Biochemist: The target is a cytoplasmic protein from Brucella, possibly just one domain of it: MNTPSTIEHHTAEVVGHLVDVNDLVEAISSLSACIAADPGISRASQNAAASIVALCQRIDIALVKLCELEETRQ

The starting binder is this nanobody, numbered sequentially along the chain: QVQLQESGGGLVQAGGSLRLSCAASGSTSGIFLMGWYRQAPGKLRELVAAIFNNGRTIYADSVKGRFTISRDNAKNTVYLQMNSLKAEDTAVYYCNALDRSRGRVRHYWGQGTQVTVSS

The predicted pose of the binder on its target:
């Protein structure tokens, strides 16, 4: 059973982690987009990098949902 | 985009007080959380305090009872009132804003303001 003080501590920790995860996903997405656009590598490698960008977009959707849940946590 | 402008840092003696300000400008309608992080040399950045659009506040355990975060919605500005300052509060303090207006979480950081607490 969570008290208001315990809920506040949990939210602060989670928000800090969400910011950290957001930084990592942005870095991965940017690097992978550069690789996907490199004409000097194989088409298979370009396609793999593009898939990573798409996965980052799916992670972004989950992050939005997690932020919404934390905003409304009681 | 969003720009964050911090002010209010400086040198203060232990037991003293400081008030930090962070004004947000630009496309601010999607911001849902604003707050303060700090980083001391050799340590990881940590959340200090944050305030949601609905007014709910969160604080790190180490600052509860000493720091107060508040917001002036008309100015898109958040404040951190820091009382009873200790040497361990010495750090660079960063304003942060979380935005979700474009179907993604984005965050914005200020440039940081130094807070130094001397004994």
């Amino acid at each position: 059973m969570n008290t208001p003080s315990t809920i506040e501590h949990h939210t602060a920790e989670v928000v800090g982690h969400l910011v950290d995860v957001n930084d990592l996903v942005e870095a991965i997405s940017s690097l992978s987009a550069c690789i996907a656009a490199d004409p000097g590598i194989s088409r298979a490698s370009q396609n793999a990098a593009a898939s990573i960008v798409a996965l980052c977009q799916r992670i972004d959707i989950a992050l939005v949902k997690l932020c919404e849940l934390e905003e409304t946590r009681q | 985009q969003v720009q964050l402008q911090e002010s209010g840092g400086g040198l203060v003696q232990a037991g003293g007080s400081l008030r930090l300000s962070c004004a947000a400008s630009g496309s601010t309608s999607g911001i849902f959380l604003m707050g303060w992080y700090r980083q001391a040399p050799g340590k990881l950045r940590e959340l200090v305090a944050a305030i949601f659009n609905n007014g709910r506040t969160i604080y790190a355990d180490s600052v509860k009872g000493r720091f107060t975060i508040s917001r002036d919605n008309a100015k898109n500005t958040v404040y951190l009132q820091m009382n009873s300052l200790k040497a361990e509060d010495t750090a660079v303090y960063y304003c942060n804003a979380l935005d979700r207006s474009r179907g993604r979480v984005r965050h914005y950081w200020g440039q940081g303001t130094q807070v130094t607490v001397s004994s």

Structural biologist: Every structure and outcome here is computed, and none is measured in a lab.

Biochemist: What does the first round do with R104S, in the binder's CDR3?

Structural biologist: Predicted affinity stays about level. The nanobody has no reliable placement on the target with either arginine or serine, so there are no contacts to compare. We keep the starting sequence as the working design.

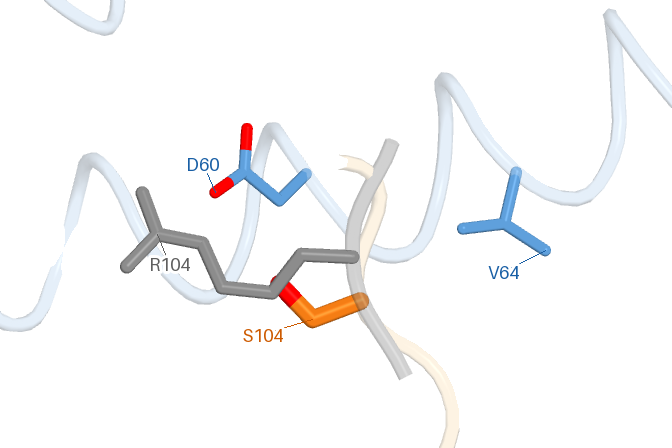
R104S near target D60 and V64, with the old side chain gray, the new one orange and target residues blue. Each close-up shows one of several predicted models, with close polar atoms joined by dashes; the text goes by what most predictions agree on, which may be fewer bonds.

Biochemist: And F32M in CDR1, F52W in CDR2, and V105L and H107F in CDR3, all together?

Structural biologist: The modelled interaction is essentially unchanged. Contacts do emerge: M32 lies against target C67, E68 and E71, W52 against E70 and E71, L105 against V64 and C67, and F107 against V19. They bring no clear gain, and the set is dropped.

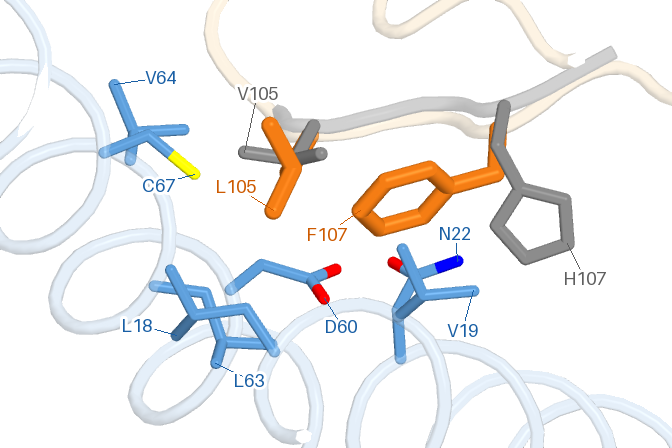
V105L and H107F with target residues including V19, V64 and C67.

Biochemist: What about R56H, in CDR2?

Structural biologist: Predicted affinity falls, so arginine stays. Giving up a positive charge might hurt against this acidic target, but neither version docks convincingly, so that is only a guess.

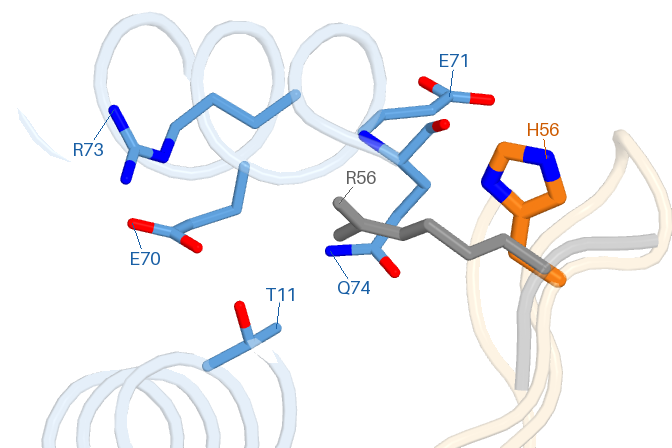
R56H with target T11, E70, E71, R73 and Q74.

Biochemist: Does I58G, in the same loop, change anything?

Structural biologist: The modelled interface is about as good as before. Glycine, with no side chain, only grazes target T11 and A12, and the isoleucine version offers no dependable pose for comparison. We retain I58.

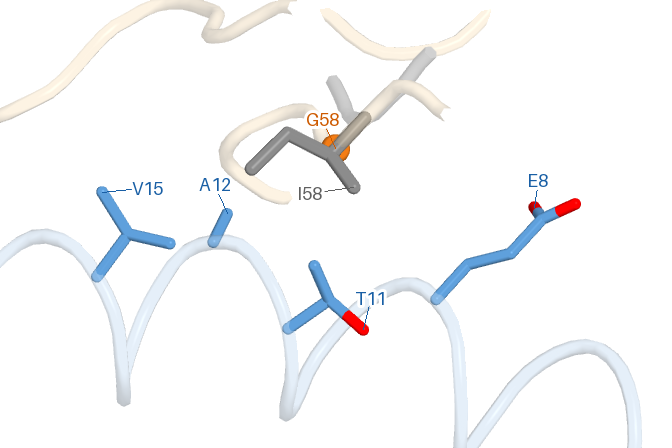
I58G with target E8, T11, A12 and V15.

Biochemist: How does V105Q fare, in CDR3?

Structural biologist: Predicted affinity rises sharply, and this becomes the working design. The nanobody now settles into a defined position against the target's helices. Yet Q105 makes no consistent contact with them, so its contacts don't explain the gain. Trading a hydrophobic side chain for a polar one may change how the loop sits.

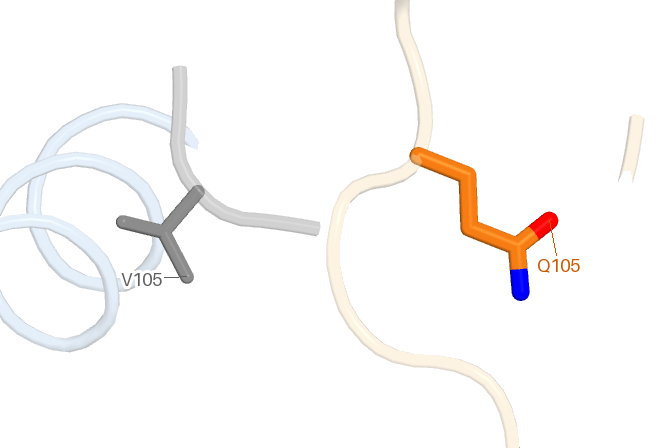
V105Q, with the old binder laid onto the new pose and no target residue near enough to draw.

Biochemist: What happens with F52W by itself?

Structural biologist: The modelled interaction gets weaker. F52 rests against target T11, E70 and E71. Tryptophan keeps those, reaches V15 and hydrogen-bonds to the backbone of C67. The added contacts don't account for the loss, though the bigger ring may be awkward to accommodate. Phenylalanine stays.

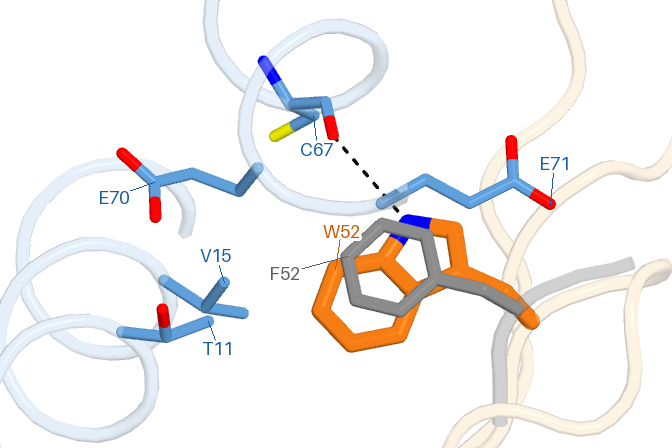
F52W with target T11, V15, C67, E70 and E71.

Biochemist: And F32L, over in CDR1?

Structural biologist: The modelled interface deteriorates, so we keep F32. Its ring covers target V64, C67 and E68, whereas leucine just brushes V64 and E68. Binder R100 also shifts from E68 to V64 and loses its salt bridge to E71, and R106 leaves I61. New contacts, including a salt bridge from binder K64 to target E8, apparently cannot make up for that.

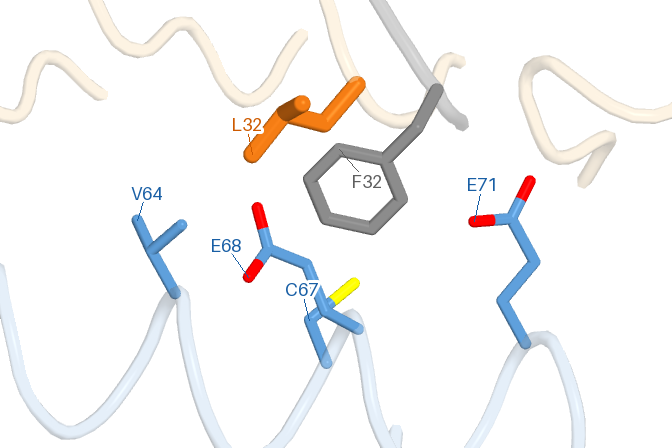
F32L with target V64, C67, E68 and E71.

Biochemist: What does I58K do?

Structural biologist: Predicted affinity falls steeply, and lysine is rejected. In the working design, I58 nestles among target E8, T11, A12 and V15; with lysine, the nanobody has no dependable position. Despite the nearby glutamate, this patch is largely nonpolar, and burying a charge there is probably costly.

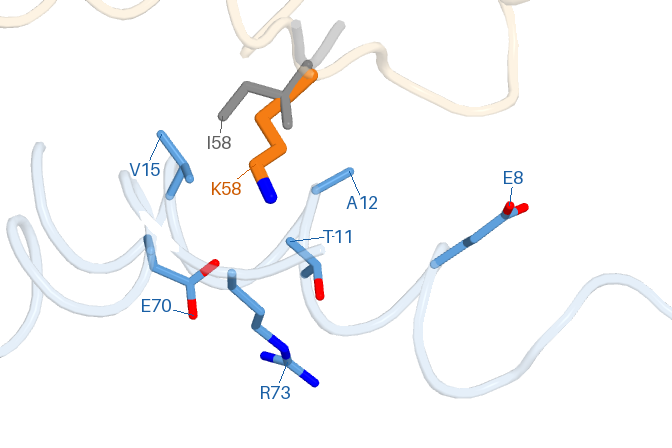
I58K with target residues including E8, T11, A12 and V15.

Biochemist: How about F52Y, which adds only a hydroxyl?

Structural biologist: The modelled interaction gets much weaker. The phenylalanine's fit against target T11, E70 and E71 gives way to an uncertain placement of the whole binder. Perhaps the hydroxyl finds no partner where the ring's tip sits. F52 remains.

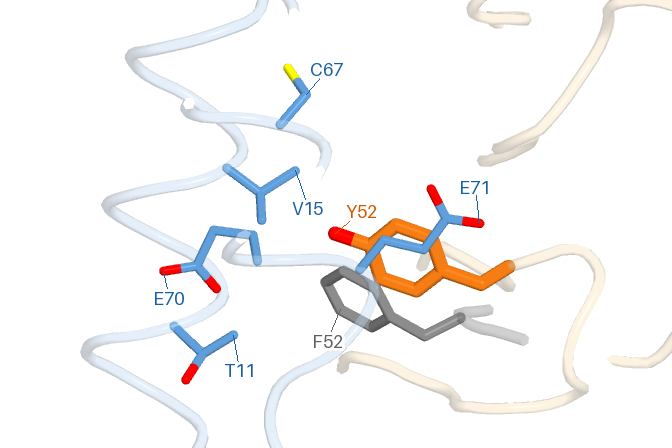
F52Y with target T11, V15, C67, E70 and E71.

Biochemist: And removing a hydroxyl, with Y59F in CDR2?

Structural biologist: Predicted affinity hardly moves. Tyrosine only skims target E8 and A12, and phenylalanine skims A12, so the hydroxyl seems to contribute little. The substitution isn't adopted.

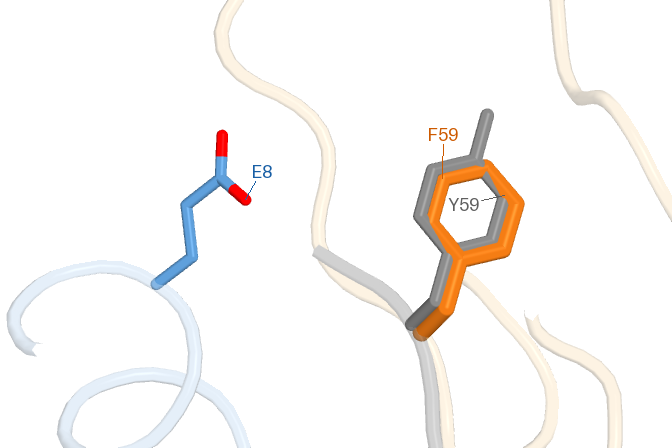
Y59F beside target E8.

Biochemist: What if CDR2 takes F52N, R56H, T57Y and Y59N at once?

Structural biologist: The modelled interface deteriorates badly, and none is kept. Beforehand, F52 lies against target T11, E70 and E71, while R56 hydrogen-bonds to T11 and the backbone of E70 and E71. T57 and Y59 make only glancing contact, near E8. Afterwards no pose is trustworthy. Losing the ring and the arginine is a plausible cause, but the substitutions can't be separated.

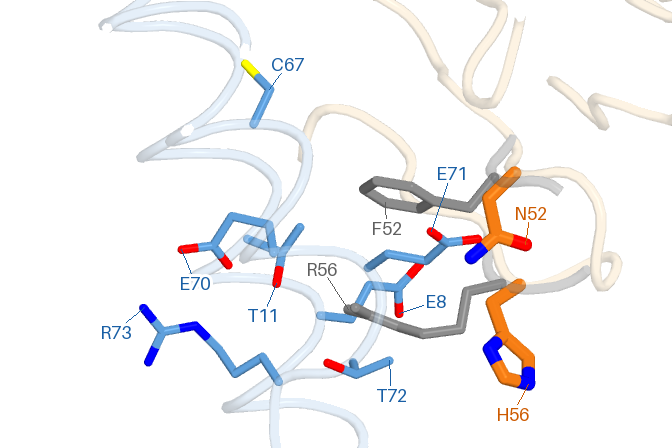
R56H and F52N, with the variant laid onto the earlier design's pose, near target residues including T11, E70 and E71.

Biochemist: And the combination of F52W, N54D, Q105L and H107F?

Structural biologist: There is a large fall in predicted affinity, so the working design stands. The binder no longer docks reliably, losing the hydrogen bonds from N54 to target E71 and from H107 to D60. Aspartate at 54 would put a negative charge beside a glutamate, and leucine makes 105 hydrophobic again. Either could hurt, but neither is isolated here.

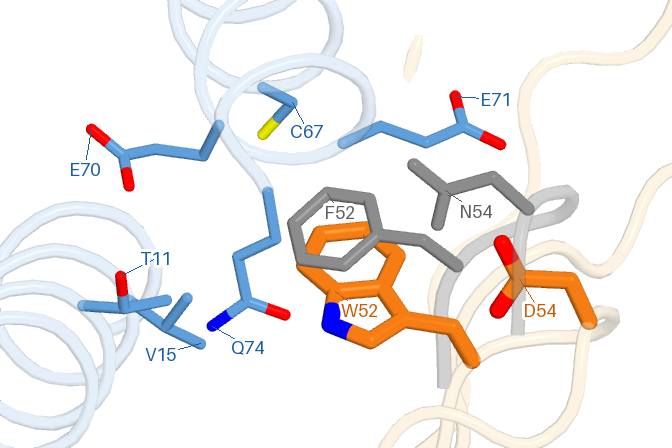
F52W and N54D with target residues including T11, C67, E70 and E71.

Biochemist: What does H107F do alone?

Structural biologist: The modelled interaction gets stronger, and F107 joins Q105 in the working design. Histidine touches target N22 and hydrogen-bonds to D60. Phenylalanine gives up that bond, keeps N22 and gains L63 and V64. Covering those hydrophobic side chains appears to be worth more than the polar contact.

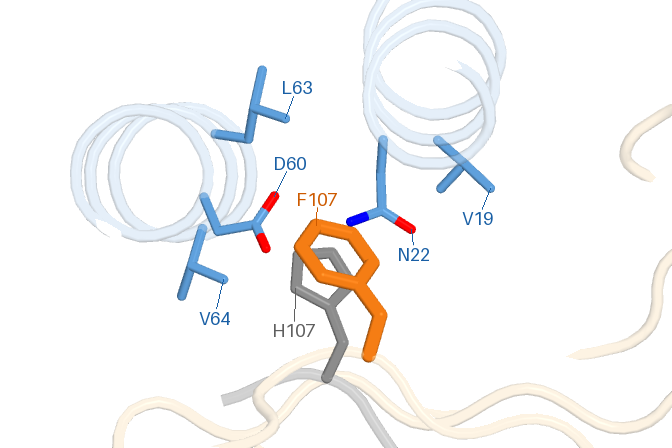
H107F with target V19, N22, D60, L63 and V64.

Biochemist: How does F52K fare, with target glutamates so close?

Structural biologist: Predicted affinity falls a long way, and we stay with phenylalanine. Its contacts with T11, E70 and E71 vanish along with any well-defined pose. Glutamate has a nonpolar stem as well as a charged tip, and this site may need a broad ring against those stems more than a counter-charge.

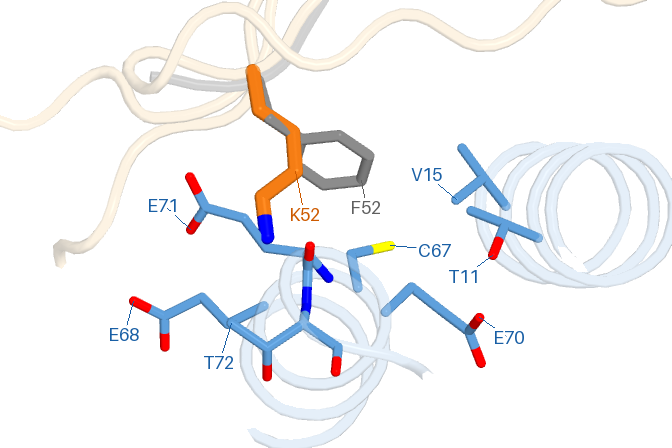
F52K, with the variant laid onto the earlier design's pose, near target residues including T11, E70 and E71.

Biochemist: What about F32N, L33F, F52I and Y59R, across CDR1 and CDR2?

Structural biologist: The modelled interface deteriorates severely, and the set is discarded. In the working design, F32 covers target V64, C67 and E68, L33 meets V15, F52 has its usual site, and the backbone of Y59 hydrogen-bonds to E8. The variant has no credible placement. Removing both aromatic rings at 32 and 52 could explain that, though no single substitution can be blamed.

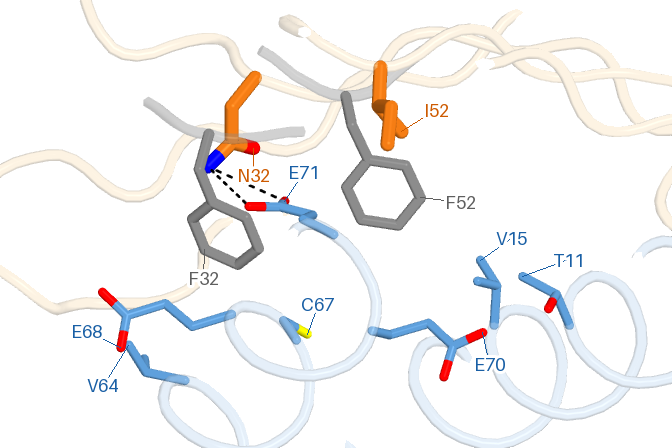
F52I and F32N with target residues including T11, V64, C67 and E71.

Biochemist: And F52S together with R100F, R106G and F107V?

Structural biologist: The modelled interaction becomes far weaker, so these are left behind. They remove the ring at 52, the salt bridge from R100 to target E68, the long R106 side chain lying along I61 and V64, and the F107 ring against N22, L63 and V64. No firm pose survives, and the share of each loss is unknown.

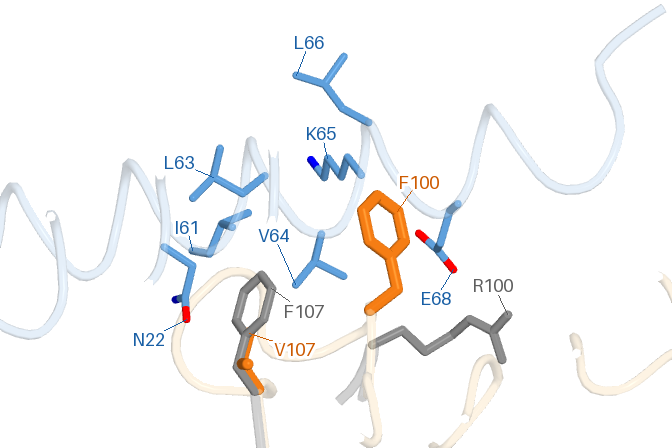
F107V and R100F, with the variant laid onto the earlier design's pose, near target residues including N22, L63, V64 and E68.

Biochemist: What comes of F32S by itself?

Structural biologist: Predicted affinity falls heavily, and F32 is retained. Serine makes no lasting contact where the ring spans target V64, C67 and E68. Binder L33 also lets go of V15, and R106 leaves I61 and V64 for a salt bridge with E26. Since the smaller serine costs more than leucine does, the ring probably helps seat the neighboring residues too.

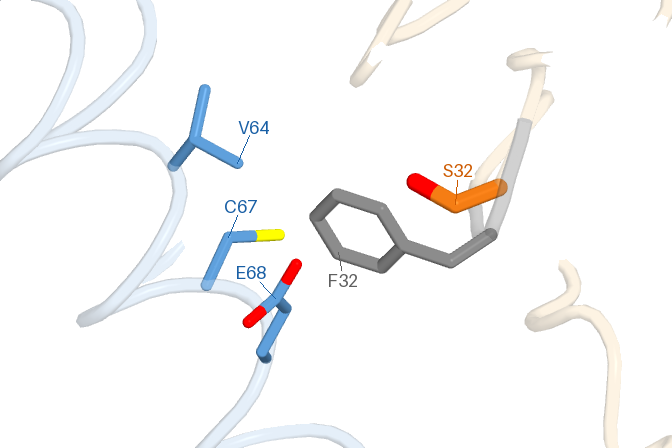
F32S with target V64, C67 and E68.

Biochemist: How do F52W and Y59R in CDR2 fare with L98V and S101G in CDR3?

Structural biologist: The modelled interface improves, and all four enter the working design. W52 again adds target V15 and a hydrogen bond to the C67 backbone. R59 keeps the backbone hydrogen bond to E8 and adds a salt bridge to it. V98 touches V64 where leucine touched C67, and position 101 has no stable contact either way.

Nearby, binder L33 moves from V15 to C67, R56 leans on E71 and K64 hydrogen-bonds to S5, while N53 and N54 each give up a hydrogen bond with E71. Tryptophan alone lowers predicted affinity in an earlier design, so its surroundings may matter, but the credit belongs only to the set.

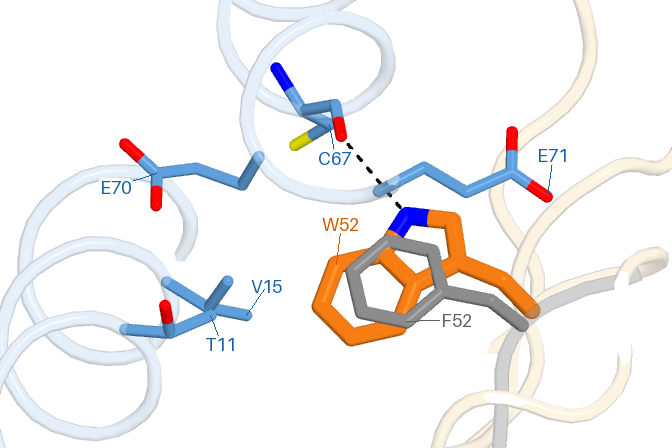
F52W with target T11, V15, C67, E70 and E71.

Biochemist: And F32Y?

Structural biologist: The modelled interaction gets weaker, so phenylalanine stays. Tyrosine preserves the contacts with target V64, C67 and E68 and adds hydrogen bonds to the backbone of V64 and E68. The contacts alone don't explain the decline; stripping water from the hydroxyl may cost more than those bonds repay.

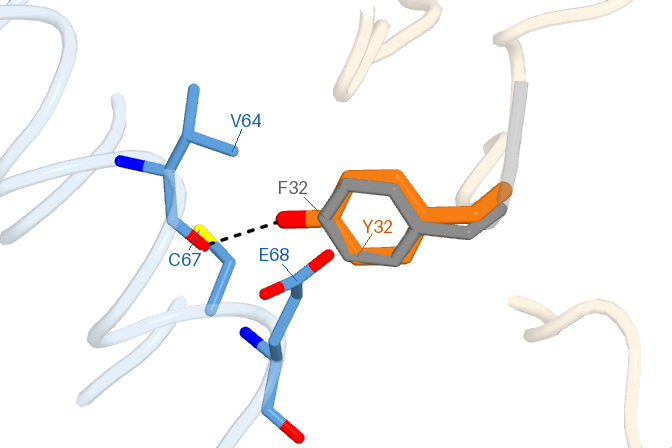
F32Y with target V64, C67 and E68.

Biochemist: Which design comes out best overall?

Structural biologist: The one carrying F52W, Y59R, L98V, S101G, V105Q and H107F. It has a confidently modelled interface and far higher predicted affinity than the start: QVQLQESGGGLVQAGGSLRLSCAASGSTSGIFLMGWYRQAPGKLRELVAAIWNNGRTIRADSVKGRFTISRDNAKNTVYLQMNSLKAEDTAVYYCNAVDRGRGRQRFYWGQGTQVTVSS

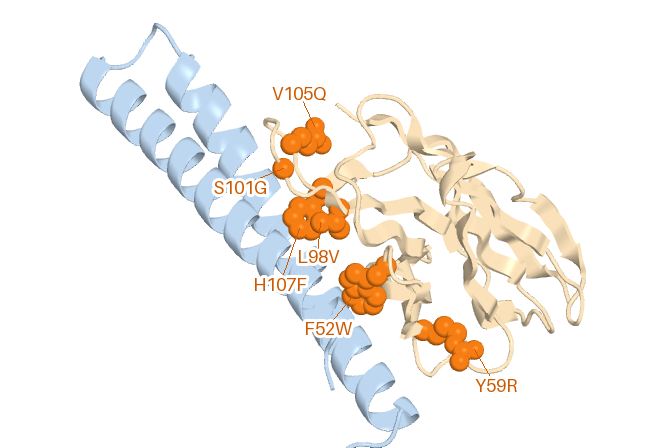
The whole final complex, with the target pale blue, the binder pale orange and side chains that differ from the start as orange spheres.

Biochemist: So what does this target want from a binder?

Structural biologist: The predictions favor hydrophobic side chains against its helices. That means phenylalanine at binder position 32 over target V64, C67 and E68, phenylalanine at 107 against L63 and V64, and isoleucine at 58 beside A12 and V15. Position 52 suits phenylalanine, or tryptophan along with its accompanying substitutions. The framework contributes too, with Y37 and W109 against target V19 and L47 against A12.

Around that core, the best model pairs positive residues with the target's acids: binder R45 with D23, R59 and K64 with E8, and R100 with E68. N54 and R56 supply hydrogen bonds around E71. Glutamine is favored over valine at 105, although it has no consistent target contact.

The predictions argue against shrinking the ring at 32, adding a hydroxyl to the ring at 32 or 52, and putting lysine at 52 or 58. A nearby glutamate is not reason enough to add a positive charge, and an extra hydrogen bond does not guarantee a stronger modelled interaction.